# Side-chain changes in a nanobody against a Streptomyces MORN repeat variant

The nanobody covered a broad face of its target, a MORN repeat variant from Streptomyces. This surface was mostly strands and their connecting loops, with a little helix, and it mixed hydrophobic patches with charged side chains.

Target: MRIDYEDSYLDDDMRVHYEDELFTGEVVHRDNAGRVIAEISYVEGVPSGPQAEWYSDGTKKNEGQATFGLAVGDWRKWHPNGQLAEHSVFSPQGRRTHRRRWDKDGNLTEDKSFAS

Starting nanobody: EVQLVESGGRLVRTGGSLRLSCAASGFSISDFEMGWFRQAPGKEREVVAAINPYTGTTWHADSVKGRFTISRDNAKNTVYLQMNSLKPEDTAVYYCAAKALFVSRGERLAYWGQGTQVTVSS

A model of the two together, with the target as the first chain:
């Protein structure tokens, strides 16, 4: 099930509800021109599954996966020009284990491992 | 380090006005759904207002609609709650909260401030 963010609401634990129930499905965020700029998957009101964000021109901005509110696996961010800006790797427990960053010209500016 | 610091809570008379501020550090508020919550003595915490990070569109609980206004200043990384026509039932600790749109940091889904006390007297 896919709903607009504006039709949802948050409870006191910041969980997403739709029609008085915790929501399972995709929530779509739009800019003021009505363009889809984010799509976030939820399970029982908590981020779980695919997460994606775009610039207003439709180029990708952010992408990754969540499990019960934790980032897992590969997460990528891009500069507006389409160049990869950041790649992070998360453990199944939601801890970052690696991060690489690039500038707008594709030059590596950070390459860091995180100890467990 | 993510930090939210509320300020501006105090004692005011019924019918008065008050502006709360929430200064954020360690993240950009433009990447988070920012909201105000409150907890009155003996009651559960409730959401008061929230702001859409992408459009700036606001939502307010029916109990405060027309009296309270959430706003933000992204340049100052600060969220506000303007409270007008205050009533004794508005007496509560007010909390600023940030809900991450994306969980890419491997941190909490939400961050909370420590709260600021608002007391509305007759």
């Amino acid at each position: 099930m896919r709903i607009d963010y504006e039709d949802s609401y948050l409870d006191d634990d910041m969980r997403v509800h739709y029609e008085d129930e915790l929501f399972t499905g995709e929530v779509v965020h739009r800019d003021n021109a009505g363009r889809v700029i984010a799509e976030i998957s939820y399970v029982e009101g908590v981020p779980s599954g695919p997460q994606a964000e775009w610039y207003s021109d439709g180029t990708k901005k952010n992408e990754g996966q969540a499990t019960f509110g934790l980032a897992v696996g590969d997460w990528r961010k891009w500069h507006p020009n389409g160049q990869l800006a950041e790649h992070s790797v998360f453990s199944p427990q939601g801890r970052r284990t690696h991060r690489r960053r690039w500038d707008k010209d594709g030059n590596l500016t950070e390459d860091k491992s995180f100890a467990s | 380090e993510v930090q939210l610091v509320e300020s501006g809570g105090r004692l005011v008379r019924t019918g008065g006005s008050l502006r709360l501020s929430c200064a954020a550090s360690g993240f950009s508020i433009s990447d988070f759904e920012m909201g105000w919550f409150r907890q009155a003595p003996g009651k559960e915490r409730e959401v008061v207002a929230a702001i859409n990070p992408y459009t700036g569109t606001t939502w307010h609980a029916d109990s405060v609609k027309g009296r309270f206004t959430i706003s933000r200043d992204n340049a100052k990384n600060t969220v506000y709650l303007q409270m007008n026509s205050l009533k004794p039932e508005d007496t509560a600790v007010y909390y600023c909260a940030a809900k991450a749109l994306f969980v890419s940091r491997g941190e909490r889904l939400a961050y909370w401030g420590q709260g600021t006390q608002v007391t509305v007297s007759s």

All structures and binding effects described here were computed, and none was measured. Numbering runs sequentially along each chain and follows no antibody scheme.

At the start, the nanobody's CDR3 lay across the target's I40, Q51 and W75. CDR1 and CDR2 met the helix at target Y5, and framework residues lay against target M14. Each mutant was made from the best design so far, the incumbent, and compared with it.

1. N52S changed a CDR2 asparagine that rested against target Y5 and hydrogen-bonded to E6. The modelled interaction got weaker, and the starting design stayed. The mutant could not be placed reliably on the target, so loss of the E6 bond is only a possible explanation.

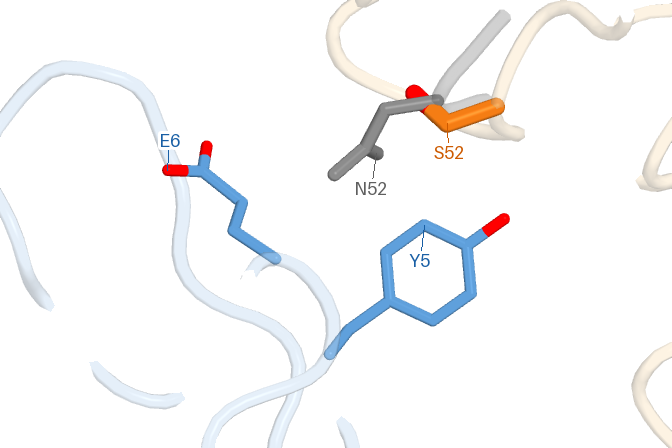
N52S beside target Y5 and E6, with the old side chain in gray, the new one in orange and target residues in blue. Each close-up shows one of several predicted models, with close polar atoms joined by dashes; some don't hold up in repeat predictions, and the text doesn't count them.

2. Y54I/F102M replaced two aromatic residues. In CDR2, Y54 touched target H29, I37 and A38 and hydrogen-bonded to E53; in CDR3, F102 lay on target I40, Q51, A52, E53 and W75. The pair was predicted to impair binding and was dropped. No dependable binding mode emerged, and the cost could not be assigned to either ring.

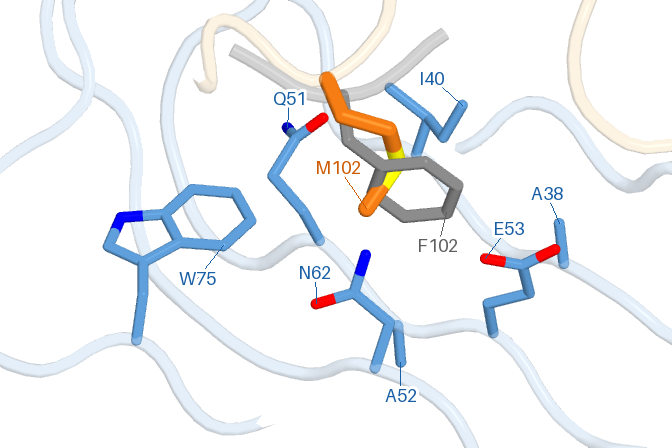
F102M among target I40, Q51, E53 and W75.

3. L101F/F102V altered neighbors in CDR3: L101, which grazed target H29, I40 and Q51, and F102 on its strand patch. This was a poorer predicted binder, with no clear placement, and was set aside. A ring at 101 apparently could not stand in for one at 102.

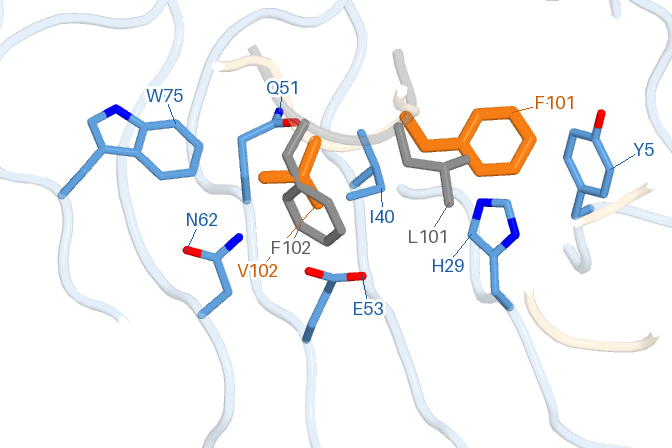
L101F and F102V near target H29, I40, Q51 and W75.

4. E33A/L101K removed a CDR1 glutamate that hydrogen-bonded to target Y5 and touched L10, and put a charge at the lightly engaged L101. The combination was computed to be unfavorable and was not kept. Its geometry was uncertain, but either the missing hydrogen bond or a lysine beside the target's nonpolar I40 could have been costly.

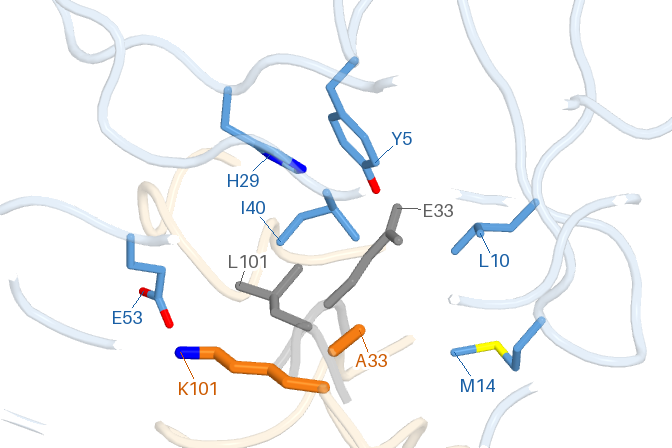
E33A and L101K with target Y5, L10, H29 and I40.

5. A97F/R105L changed two CDR3 residues that only brushed the target, at M14 and R96 respectively. The modelled interaction got much stronger, and this mutant became the incumbent. F97 settled against target L10 and M14, while L105 just reached target K77. In the framework, R45 gained a salt bridge to target D13, V47 met target M14, and E44 no longer sat near the like charge of target D12. The ring plausibly filled a hydrophobic gap left by alanine, although neither change was tested alone.

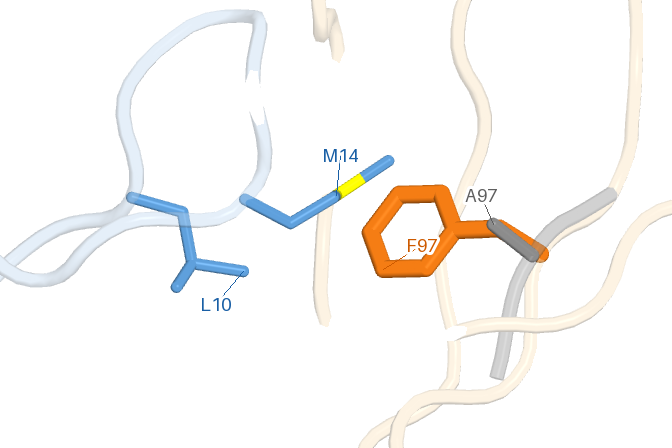
A97F next to target L10 and M14.

6. F102Y added a hydroxyl to the ring lying on target I40, Q51, A52, E53 and W75. It was predicted to impair binding severely, and phenylalanine stayed. No reliable complex was obtained. The site may lack the room or the hydrogen-bond geometry that a buried hydroxyl needs.

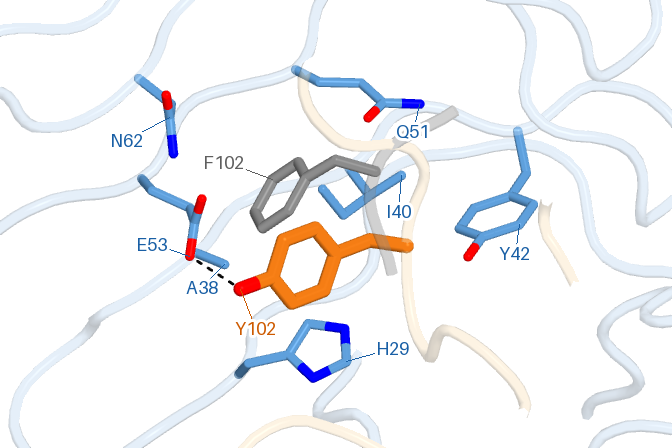
F102Y with target I40, Y42, Q51 and E53.

7. N52S/L101M changed N52, which by now touched target Y5 without bonding to E6, and L101, still skimming target H29, I40 and Q51. The mutant was a better predicted binder and took over as incumbent. S52 kept the Y5 contact and hydrogen-bonded to target H29, M101 leaned on the same histidine, and the nanobody's T57 reached target Y5. Unlike in the first mutant, the asparagine had no E6 bond to lose, which may have made the exchange cheaper.

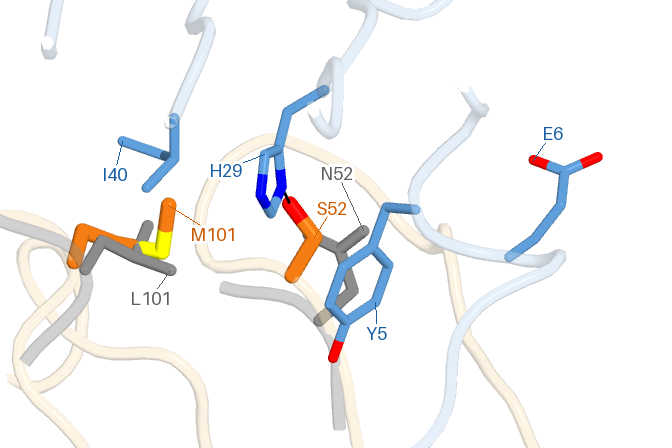
N52S and L101M near target Y5, E6, H29 and I40.

8. S52R/T55N replaced that serine, between target Y5 and H29, and a CDR2 threonine resting on target loop residues D31 and N32. The modelled interaction weakened, so the incumbent stood. R52 lay along target Y5 and E6 and bonded to the S8 backbone, while N55 bonded to target E6. These new polar contacts apparently did not repay the loss of the H29 bond and the loop packing.

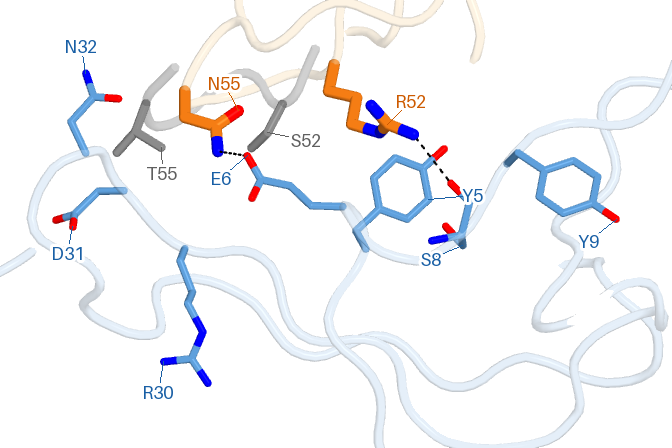
S52R and T55N with target Y5, E6, S8, D31 and N32.

9. F97D/F102N put polar side chains in place of the rings on the target's L10/M14 patch and its I40/W75 patch. Computed to be strongly unfavorable, the pair was discarded. It had no well-defined bound position. Both changes would remove hydrophobic surface and bring in groups that are costly to strip of water.

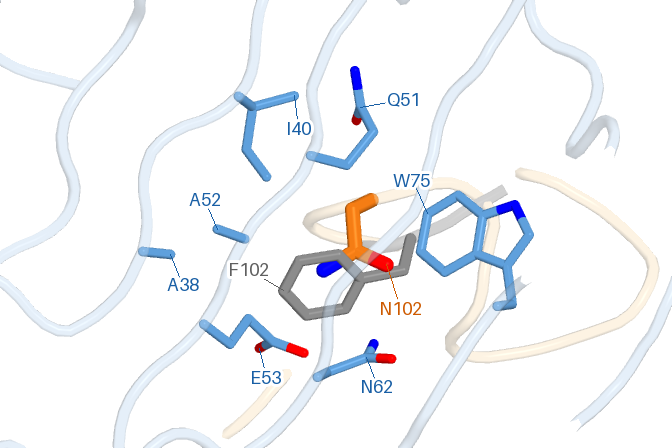
F102N facing target I40, Q51, E53 and W75.

10. S52N restored asparagine where serine touched target Y5 and bonded to H29. The reversion was predicted to impair binding, and serine was retained. N52 still met Y5 but made no bond to H29, and the nanobody's T57 lost its Y5 contact. This isolated a benefit of serine in the current background, opposite to its effect in the starting design. In both cases the favored residue was the one making a hydrogen bond.

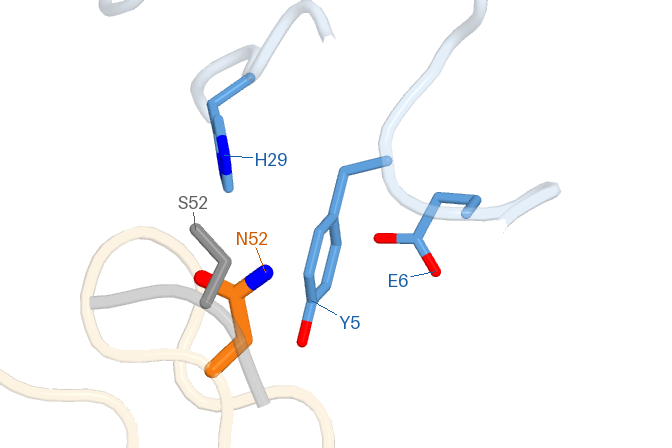
S52N beside target Y5, E6 and H29.

11. E33R/F97L reversed the charge of the residue bonded to target Y5 and shrank the one covering target L10 and M14. The result was a far poorer predicted binder and went no further. With no trustworthy structure, a disrupted Y5 bond and thinner hydrophobic packing both remained candidate causes.

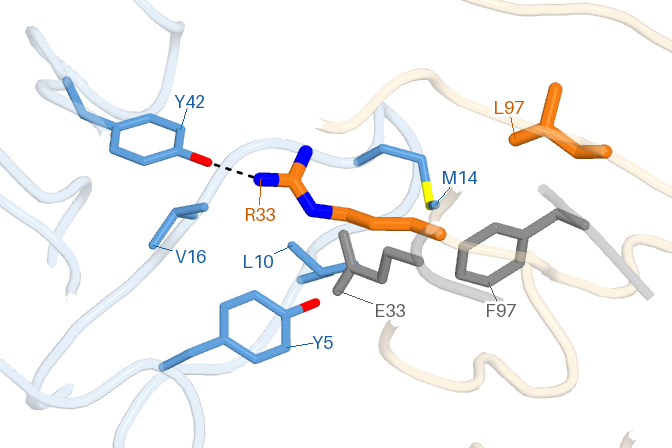
E33R and F97L with target Y5, L10 and M14.

12. L109E put an acid at a CDR3 position in only glancing contact with target G69. The modelled interaction got weaker, and leucine stayed. E109 found no lasting partner on the target, and the contacts did little to explain the loss.

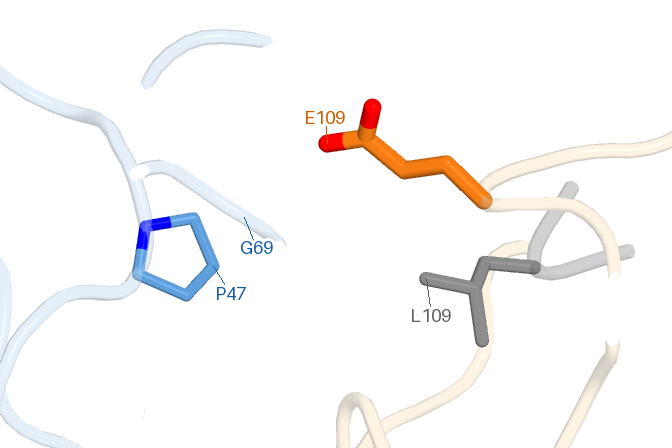
L109E near target P47 and G69.

13. K99R/S104Y enlarged two CDR3 residues. K99 hydrogen-bonded to the backbone of target M14, while S104 sat against target W75 and F90 and bonded through its own backbone to R96. The pair was computed to be unfavorable and was not adopted. R99 touched target L10, and Y104 bonded to target N62 and contacted W75 and K77. Both original hydrogen bonds were gone, as was the one from Y54 to target E53, which probably outweighed the gains.

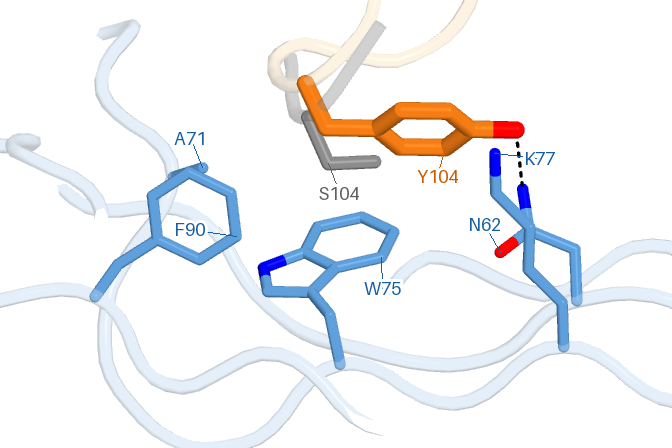
S104Y among target N62, W75, K77 and F90.

14. F102Q/S104I exchanged two CDR3 residues that both contacted target W75, making the first polar and the second hydrophobic. Predicted binding was greatly impaired, leaving the incumbent in place. The mutant had no convincing placement. Its result fitted the earlier losses on replacing F102, though isoleucine may have contributed too.

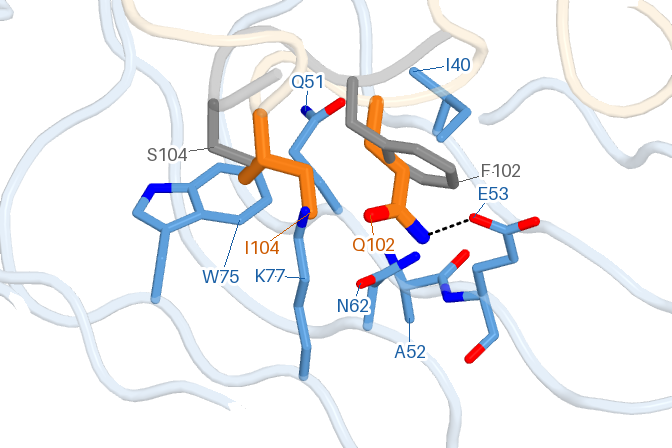
F102Q and S104I with target I40, Q51, E53 and W75.

15. Y54L removed the CDR2 ring that contacted target H29, I37 and A38 and hydrogen-bonded to E53. The change was predicted to improve binding and was carried forward. L54 itself touched only target H29. Elsewhere, R45 gained a salt bridge to target D12, V47 met target D11 and K99 met target L10, while T55 left the target's D31/N32 loop. The smaller side chain may have let the nanobody settle differently, since the local contacts alone did not explain the gain.

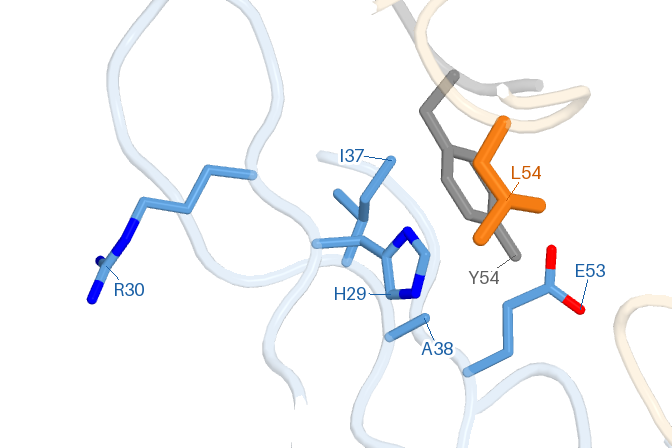
Y54L beside target H29, I37, A38 and E53.

16. W59S trimmed a CDR2 tryptophan that lay against target Y9. Predicted binding was essentially unchanged, and the incumbent was kept. S59 scarcely reached target S8, and R45 lost its bond to the backbone of target D12. Despite its size, the tryptophan seemed to contribute little.

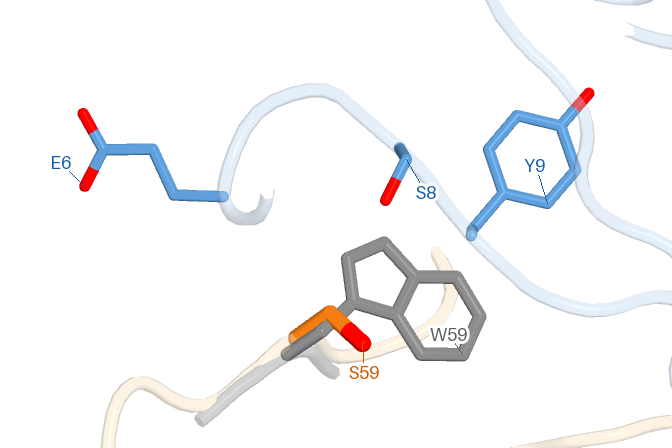
W59S near target E6, S8 and Y9.

17. S104L changed the serine that nestled against target W75 and F90, its backbone bonded to R96. The modelled interaction got much weaker, and serine stayed. No credible bound arrangement emerged. A branched side chain may have crowded this part of CDR3, although bulk alone seemed an incomplete explanation, since the mutant carrying tyrosine here had still found a fit.

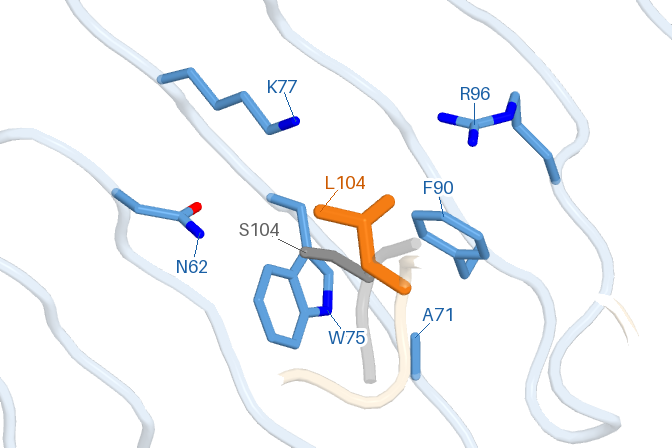
S104L with target W75, F90 and R96.

The best design was mutant 15, which carried N52S/Y54L/A97F/L101M/R105L. It was a far better predicted binder than the start, and its interface was modelled with confidence.

Final nanobody: EVQLVESGGRLVRTGGSLRLSCAASGFSISDFEMGWFRQAPGKEREVVAAISPLTGTTWHADSVKGRFTISRDNAKNTVYLQMNSLKPEDTAVYYCFAKAMFVSLGERLAYWGQGTQVTVSS

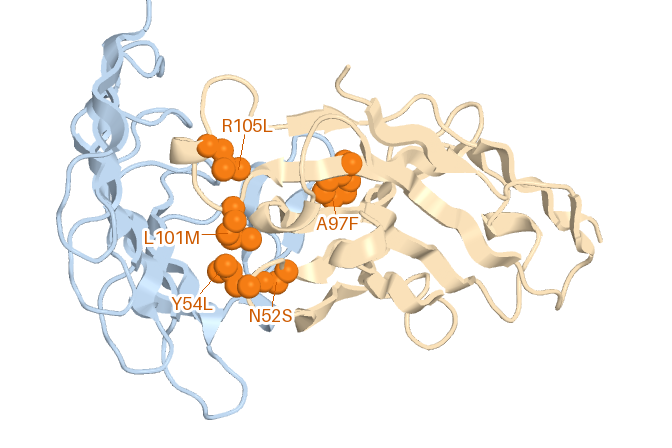
The whole final complex, with the target in pale blue, the nanobody in pale orange and side chains that differ from the start as orange spheres.

Against this target, the predictions favored two hydrophobic anchors in CDR3. One was F102 on target I40, Q51 and E53, flanked by V103 and a small S104 against target W75. The other was F97 on target L10 and M14, although that position was only ever changed alongside another. Around them, the favored design kept hydrogen bonds from E33 to target Y5 and from K99 to the target's M14 backbone, and it paired R45 with the acidic target loop at D12 and D13. Near target H29, leucine was preferred to tyrosine at nanobody position 54, and methionine was accommodated at 101. Serine was favored at 52 only in the later background, and position 59 tolerated a much smaller residue.

The predictions argued most directly against tyrosine at 102, leucine at 104 and glutamate at 109. Every mutant that replaced F102 or enlarged S104 was a poorer predicted binder, so those two side chains are the first to preserve.